Q: The target is an antitoxin: MDWQERIVVNPDILVGKPVIRGTRLAVEFIIDLLAEGWSEPEVLRNYPGITREDIQACLRYASELLKAERVYPLSV

The starting nanobody, numbered sequentially, is: EVQLVESGGGLVQPGRSLTLSCAASGSTVRNAYMGWYRQAPGKQRELVAAILLSKINYADSVKGRFTISRDNAKNSIYLQMNSLRPEDTALYYCARLSFRLDGEDYWGQGTQVTVSS

Co-folded model of the target and the binder:
Amino acid sequence: MDWQERIVVNPDILVGKPVIRGTRLAVEFIIDLLAEGWSEPEVLRNYPGITREDIQACLRYASELLKAERVYPLSV
Amino acid sequence: EVQLVESGGGLVQPGRSLTLSCAASGSTVRNAYMGWYRQAPGKQRELVAAILLSKINYADSVKGRFTISRDNAKNSIYLQMNSLRPEDTALYYCARLSFRLDGEDYWGQGTQVTVSS
Repeated sequence: MDWQERIVVNPDILVGKPVIRGTRLAVEFIIDLLAEGWSEPEVLRNYPGITREDIQACLRYASELLKAERVYPLSV
Repeated sequence: EVQLVESGGGLVQPGRSLTLSCAASGSTVRNAYMGWYRQAPGKQRELVAAILLSKINYADSVKGRFTISRDNAKNSIYLQMNSLRPEDTALYYCARLSFRLDGEDYWGQGTQVTVSS
């Protein structure tokens, strides 16, 4: 399954923030947990119902956002 | 078995403050996706504020005026509402939402907030 199919935007969920499909878990929330030192197994234990692939999709979403900023340099 | 009981609603004048409380039983609020929703007559229920661990989200219409908080020891969440306006008039619900959309969500009975001269 493509990572893009795992991340969705619904205006009725968290005011349209990107979330893991089928959940109310925001991409930024997952990334923040990892940044605070949570391991992947720790995230999966605390939020049953998501998969390793869902966590990886959050990271790829963030990576793609960073790539998009590089395409439009701030010095314009 | 999960029960949510809201309190603290009432009639207040514009510009005043209220604090809503939601006491939970049958489930802890510590790691739960908890929130405050409101529904004005003739409108759809809307998110006001949500809290999950240390992360908080507010509707744009209440940012800077409302503050959600959690007390794990009392198994409760709160909504501090400052600078109240007539458009804040609504039935306010406490909710415990499943992380999964197909899971069970739990709602309180609601507490009425009326902001009027």

A: All structures and binding outcomes here are computational estimates, not measurements.

Q: What comes of changing the binder's phenylalanine 99 to valine and arginine 100 to glycine, both in CDR3?

A: Predicted affinity is lower than the start's. Phe99 lay against target Leu25 and Tyr47 and paired backbones with Arg24, while binder Arg100 hydrogen-bonded to target Gly49's backbone. The mutant cannot be placed reliably, so lost packing is only a possible cause.

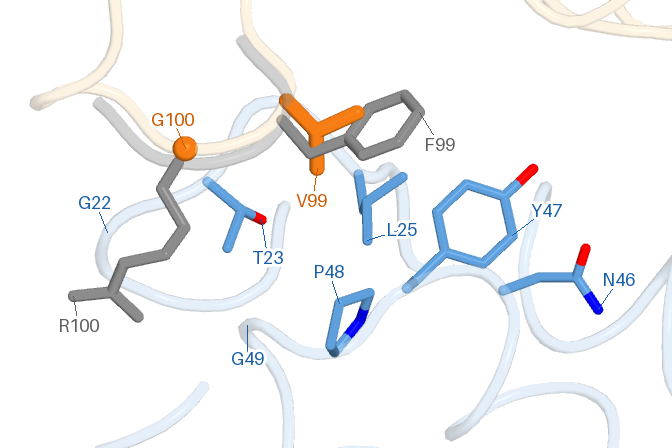
Phenylalanine 99 to valine and arginine 100 to glycine (old gray, new orange), near target Tyr47 and Gly49 (blue). Here and below, any dashes link polar atoms that lie close in one sampled model; the description keeps to bonds found in a majority of the models.

Q: And leucine 53 to valine in CDR2, with serine 98 to methionine in CDR3?

A: This gives much lower predicted affinity. Leu53 touched target Phe29 and Trp38, and binder Ser98's backbone hydrogen-bonded to target Arg24. Valine may be too short for those rings, but the new arrangement is uncertain.

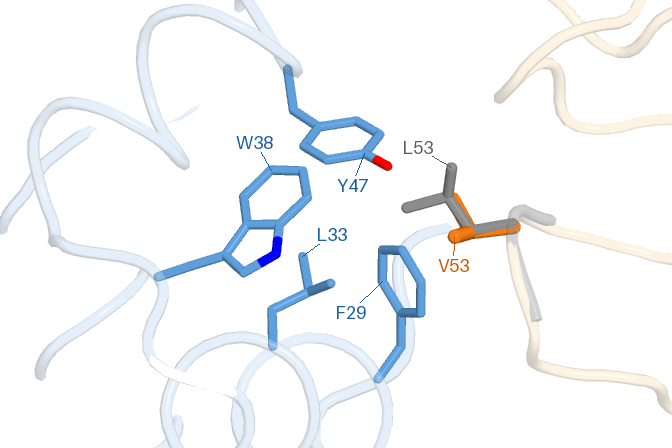
Leucine 53 to valine, overlaid on the earlier pose, near target Phe29 and Trp38.

Q: What about leucine 97 to tryptophan and arginine 100 to histidine in CDR3?

A: Predicted affinity is lower. Leu97 rested on target Arg24, where tryptophan might be too bulky, and histidine might miss target Gly49. No dependable structure settles it.

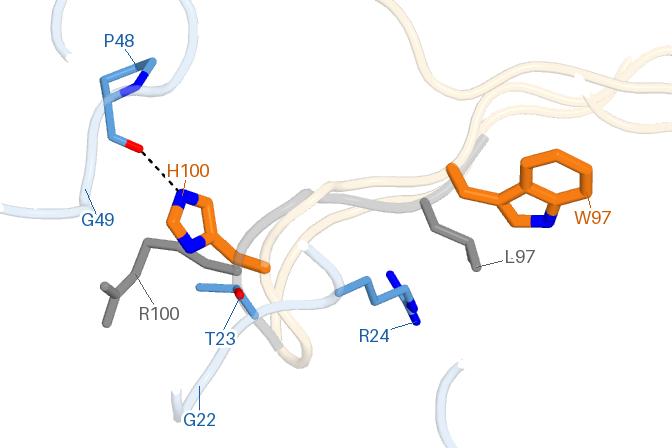
Leucine 97 to tryptophan and arginine 100 to histidine, near target Arg24 and Gly49.

Q: Leucine 52 to aspartate in CDR2, with arginine 100 to serine?

A: The pair has lower predicted affinity. Leu52 met target Phe29 and Tyr47, aromatic surfaces that probably suit a carboxylate poorly, though the mutant's contacts are unresolved.

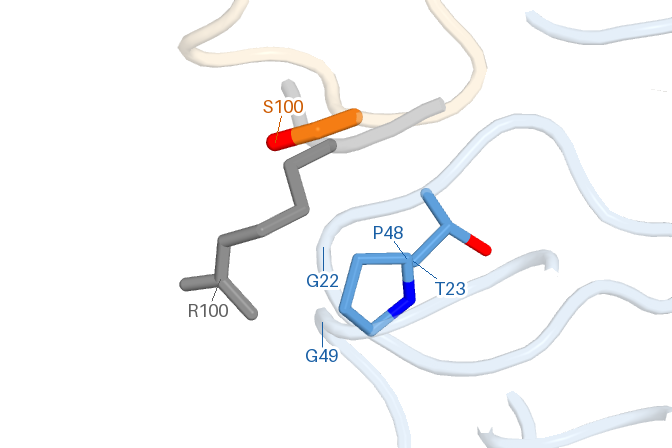
Arginine 100 to serine, near target Pro48 and Gly49.

Q: How does tyrosine 33 to glutamine in CDR1 fare with arginine 100 to asparagine?

A: It comes out lower in predicted affinity, without a trustworthy pose. Tyr33 lay against target Arg24, and glutamine may be a poor substitute for a flat ring there.

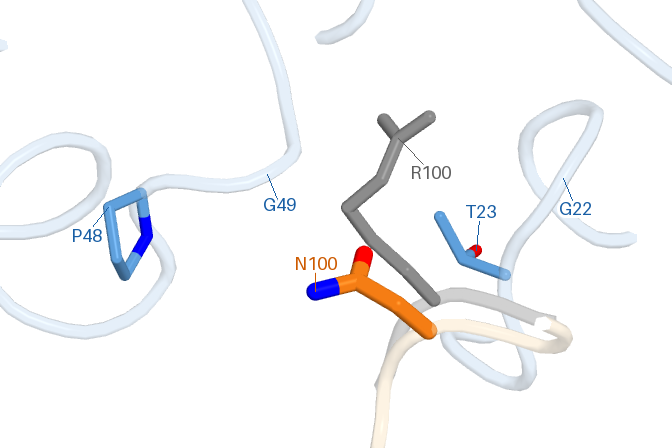
Arginine 100 to asparagine, near target Pro48 and Gly49.

Q: Serine 98 to tryptophan and phenylalanine 99 to isoleucine?

A: Predicted affinity is lower, so the start remains the incumbent. Both original residues held target Arg24 through their backbones. Reshaping this stretch could disturb those bonds, but the mutant's placement is unclear.

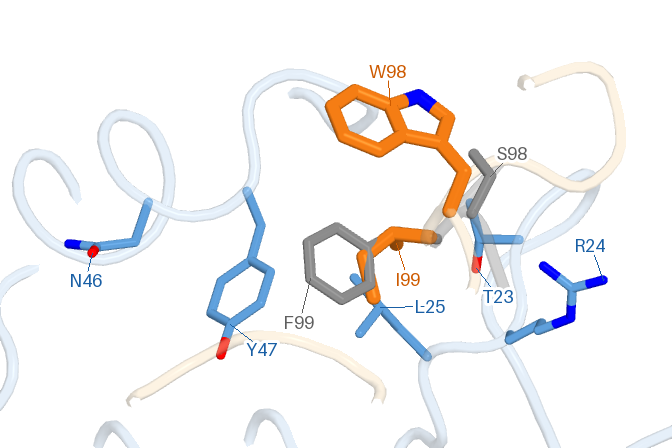
Serine 98 to tryptophan and phenylalanine 99 to isoleucine, near target Arg24 and Tyr47.

Q: What about tyrosine 33 to phenylalanine and leucine 53 to methionine?

A: Predicted affinity is much higher, and this becomes the incumbent. Phe33 keeps target Arg24 and adds Leu14, while binder Met53 retains target Phe29 and Trp38. Binder Asn57 also gains packing against target Lys17. Dropping the hydroxyl may suit nonpolar Leu14, although neither change is tested alone.

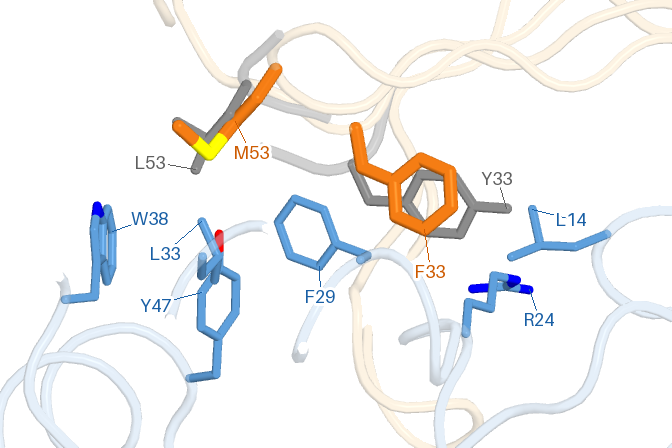
Tyrosine 33 to phenylalanine and leucine 53 to methionine, near target Leu14, Arg24, Phe29 and Trp38.

Q: Tyrosine 58 to isoleucine in CDR2, with phenylalanine 99 to tryptophan?

A: Against the new incumbent, predicted affinity is lower. Either residue at 58 only grazes target Val15. Trp99 keeps phenylalanine's contacts and adds target Thr23, Pro48 and Ile50, so the contacts do not explain the decline.

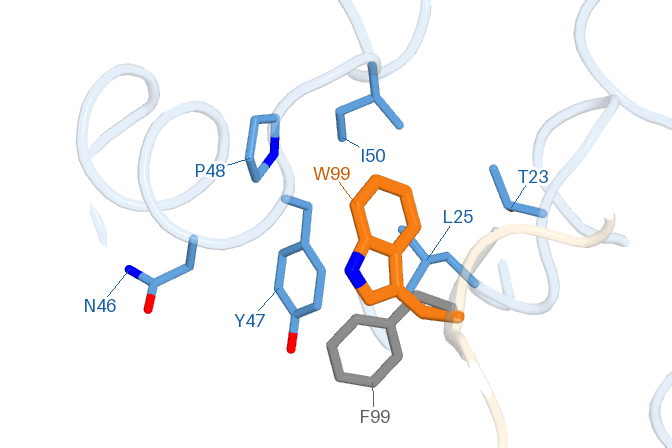
Phenylalanine 99 to tryptophan, near target Leu25, Tyr47 and Ile50.

Q: And leucine 52 to threonine, with leucine 101 to proline in CDR3?

A: Far lower predicted affinity follows, and no clear binding mode. Leu52 touched target Phe29; binder Leu101 covered target Ile13, Gly22, Thr23 and Arg24, pairing backbones with Gly22. Proline restricts the backbone and lacks an amide hydrogen, which could disrupt that pairing.

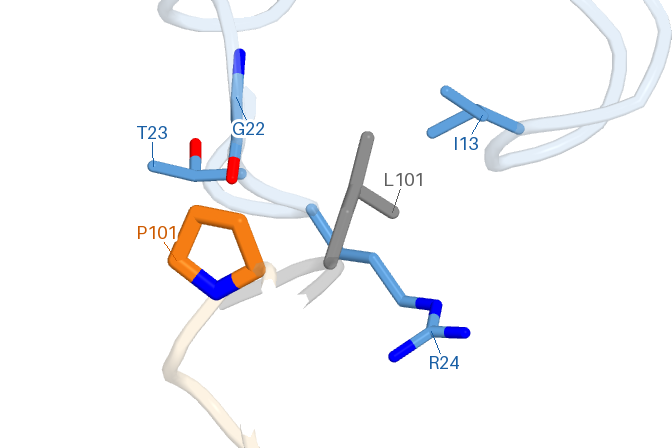
Leucine 101 to proline, overlaid on the earlier pose, near target Ile13 and Gly22.

Q: Lysine 55 to histidine in CDR2, with aspartate 105 to tryptophan in CDR3?

A: Predicted affinity is much lower. Lys55 formed a salt bridge with target Asp32, as did binder Asp105 with target Arg24. The new geometry is uncertain, but removing the negative charge beside Arg24 is a plausible cost.

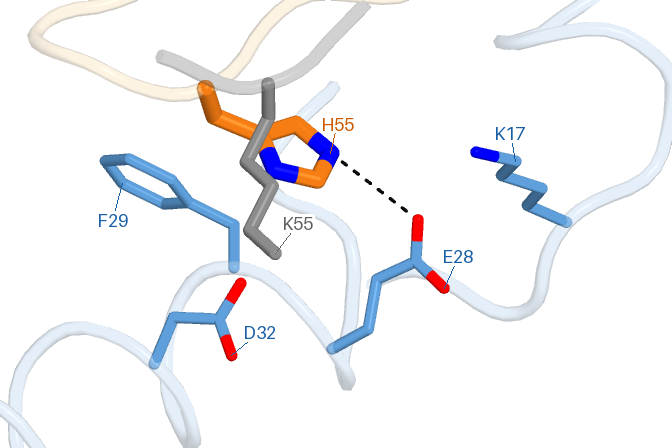
Lysine 55 to histidine, near target Phe29 and Asp32.

Q: What happens with leucine 97 to glutamine and leucine 101 to tyrosine?

A: The mutant is far lower in predicted affinity. Both leucines leaned on target Arg24. Tyrosine may not fit where Leu101 sat, though there is no reliable complex to show it.

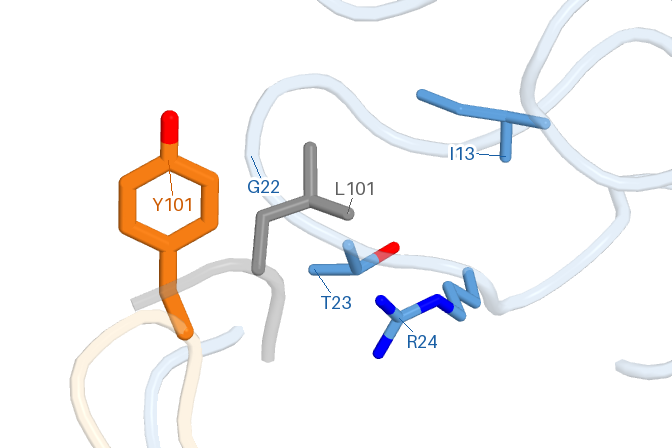
Leucine 101 to tyrosine, overlaid on the earlier pose, near target Ile13 and Arg24.

Q: Lysine 55 to serine and leucine 97 to arginine?

A: Predicted affinity is higher, and both changes carry forward. Ser55 still touches target Phe29 but loses the salt bridge to Asp32. Binder Arg97 keeps the packing on target Arg24 while bringing like charges together. Both effects look unfavorable, leaving the gain unexplained.

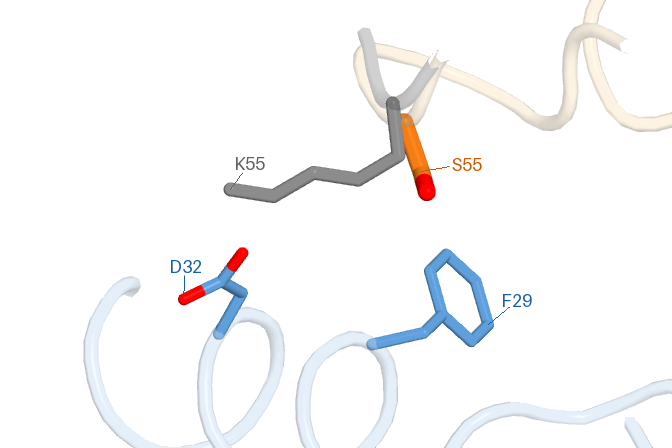
Lysine 55 to serine, near target Phe29 and Asp32.

Q: How about asparagine 57 to glutamine and tyrosine 58 to serine, in CDR2?

A: They give lower predicted affinity. Like asparagine, Gln57 touches target Leu14 and Lys17 and hydrogen-bonds to the latter, while binder position 58 still just brushes target Val15. These contacts reveal no cause.

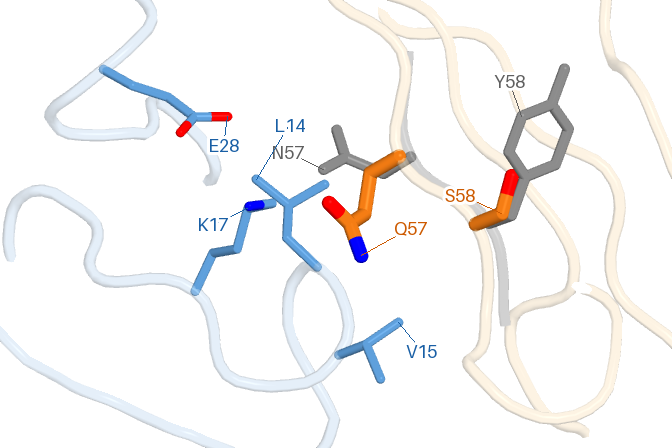
Asparagine 57 to glutamine and tyrosine 58 to serine, near target Leu14, Val15 and Lys17.

Q: Asparagine 31 to tyrosine in CDR1, with phenylalanine 99 to valine?

A: Predicted affinity is lower. Position 31 makes no lasting contact either way. Val99 keeps the backbone bond and the packing on target Leu25 and Tyr47, but loses Pro48, which the incumbent's Phe99 reaches. The smaller side chain may be responsible, even though binder Arg100 regains its contact with target Gly49.

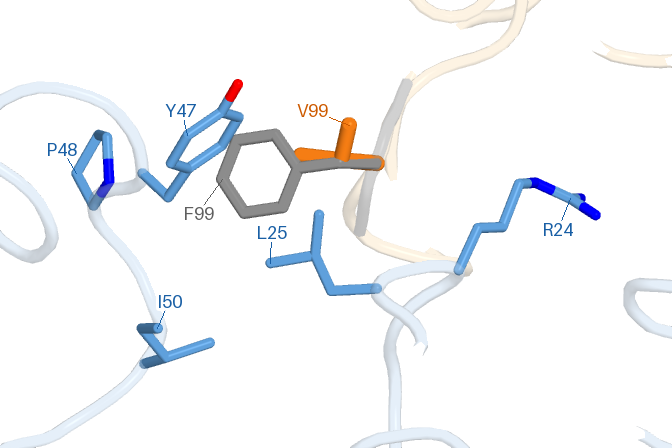
Phenylalanine 99 to valine, near target Leu25, Tyr47 and Pro48.

Q: And methionine 53 to leucine, with asparagine 57 to tyrosine?

A: Higher predicted affinity makes this the incumbent. Leu53 keeps target Phe29 and Trp38 but gives up Leu33. Binder Tyr57 loses the hydrogen bond to target Lys17, yet lies against Leu14, Lys17 and now Ala26. The ring's broader nonpolar surface may outweigh that bond, though its effect is not isolated.

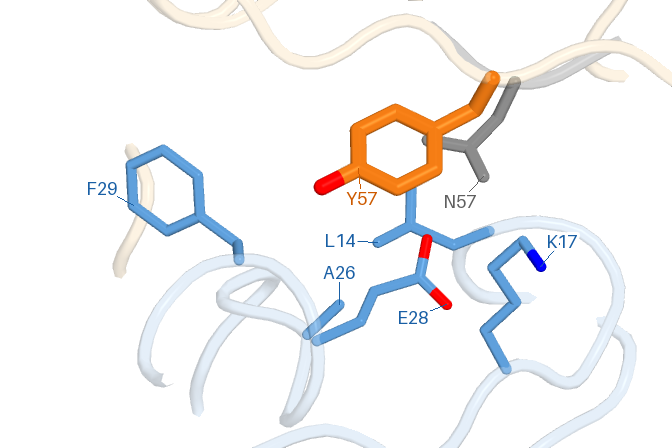
Asparagine 57 to tyrosine, near target Leu14, Lys17 and Ala26.

Q: Leucine 52 to glutamate and serine 98 to tryptophan?

A: Predicted affinity is much lower, with no convincing placement. Glutamate puts charge where leucine met target Phe29, and tryptophan might disturb position 98's backbone bond to target Arg24.

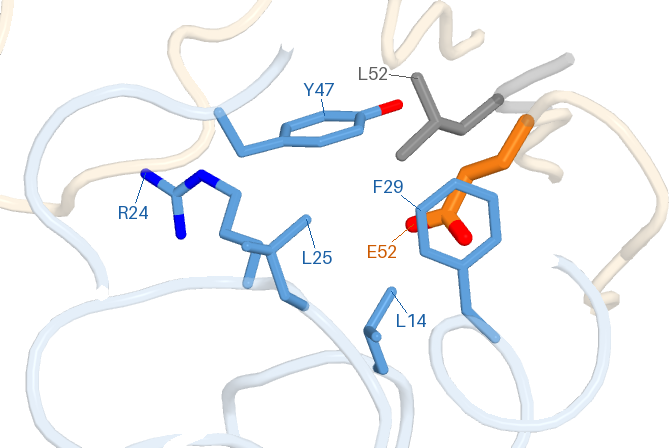
Leucine 52 to glutamate, near target Phe29 and Tyr47.

Q: Which design is best overall?

A: The incumbent, whose predicted affinity is much higher than the start's, with a confidently modelled interface. It carries tyrosine 33 to phenylalanine, lysine 55 to serine, asparagine 57 to tyrosine and leucine 97 to arginine, with Leu53 restored: EVQLVESGGGLVQPGRSLTLSCAASGSTVRNAFMGWYRQAPGKQRELVAAILLSSIYYADSVKGRFTISRDNAKNSIYLQMNSLRPEDTALYYCARRSFRLDGEDYWGQGTQVTVSS

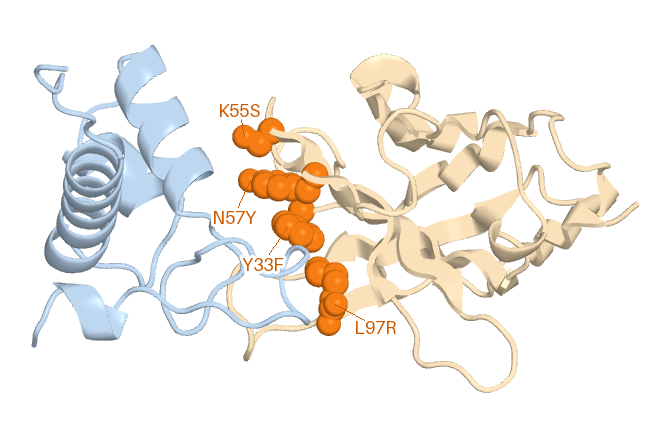
The final complex, target pale blue and binder pale orange, with side chains differing from the start as orange spheres.

Q: What does this target want from a binder?

A: The predictions favor surrounding target Arg24, with backbone bonds from binder Ser98 and Phe99, a salt bridge from Asp105, and packing from Phe33, Arg97 and Leu101. Phenylalanine at 99 suits target Leu25, Tyr47 and Pro48, while leucine at 101 fits beside target Ile13 and Gly22. They also favor nonpolar side chains at binder 52 and 53 against the target's helical Phe29, and aromatic rings at binder 33 and 57 around target Leu14, which framework Leu47 also touches. The salt bridge to target Asp32 appears dispensable.

They disfavor polar or acidic residues at binder 52, valine at 53, bulk at 98, and replacing Phe99, Leu101 or Asp105. Every mutant replacing Arg100 also has lower predicted affinity, although that residue is absent from the final interface. Because the changes all come in pairs, each single-position preference remains an inference.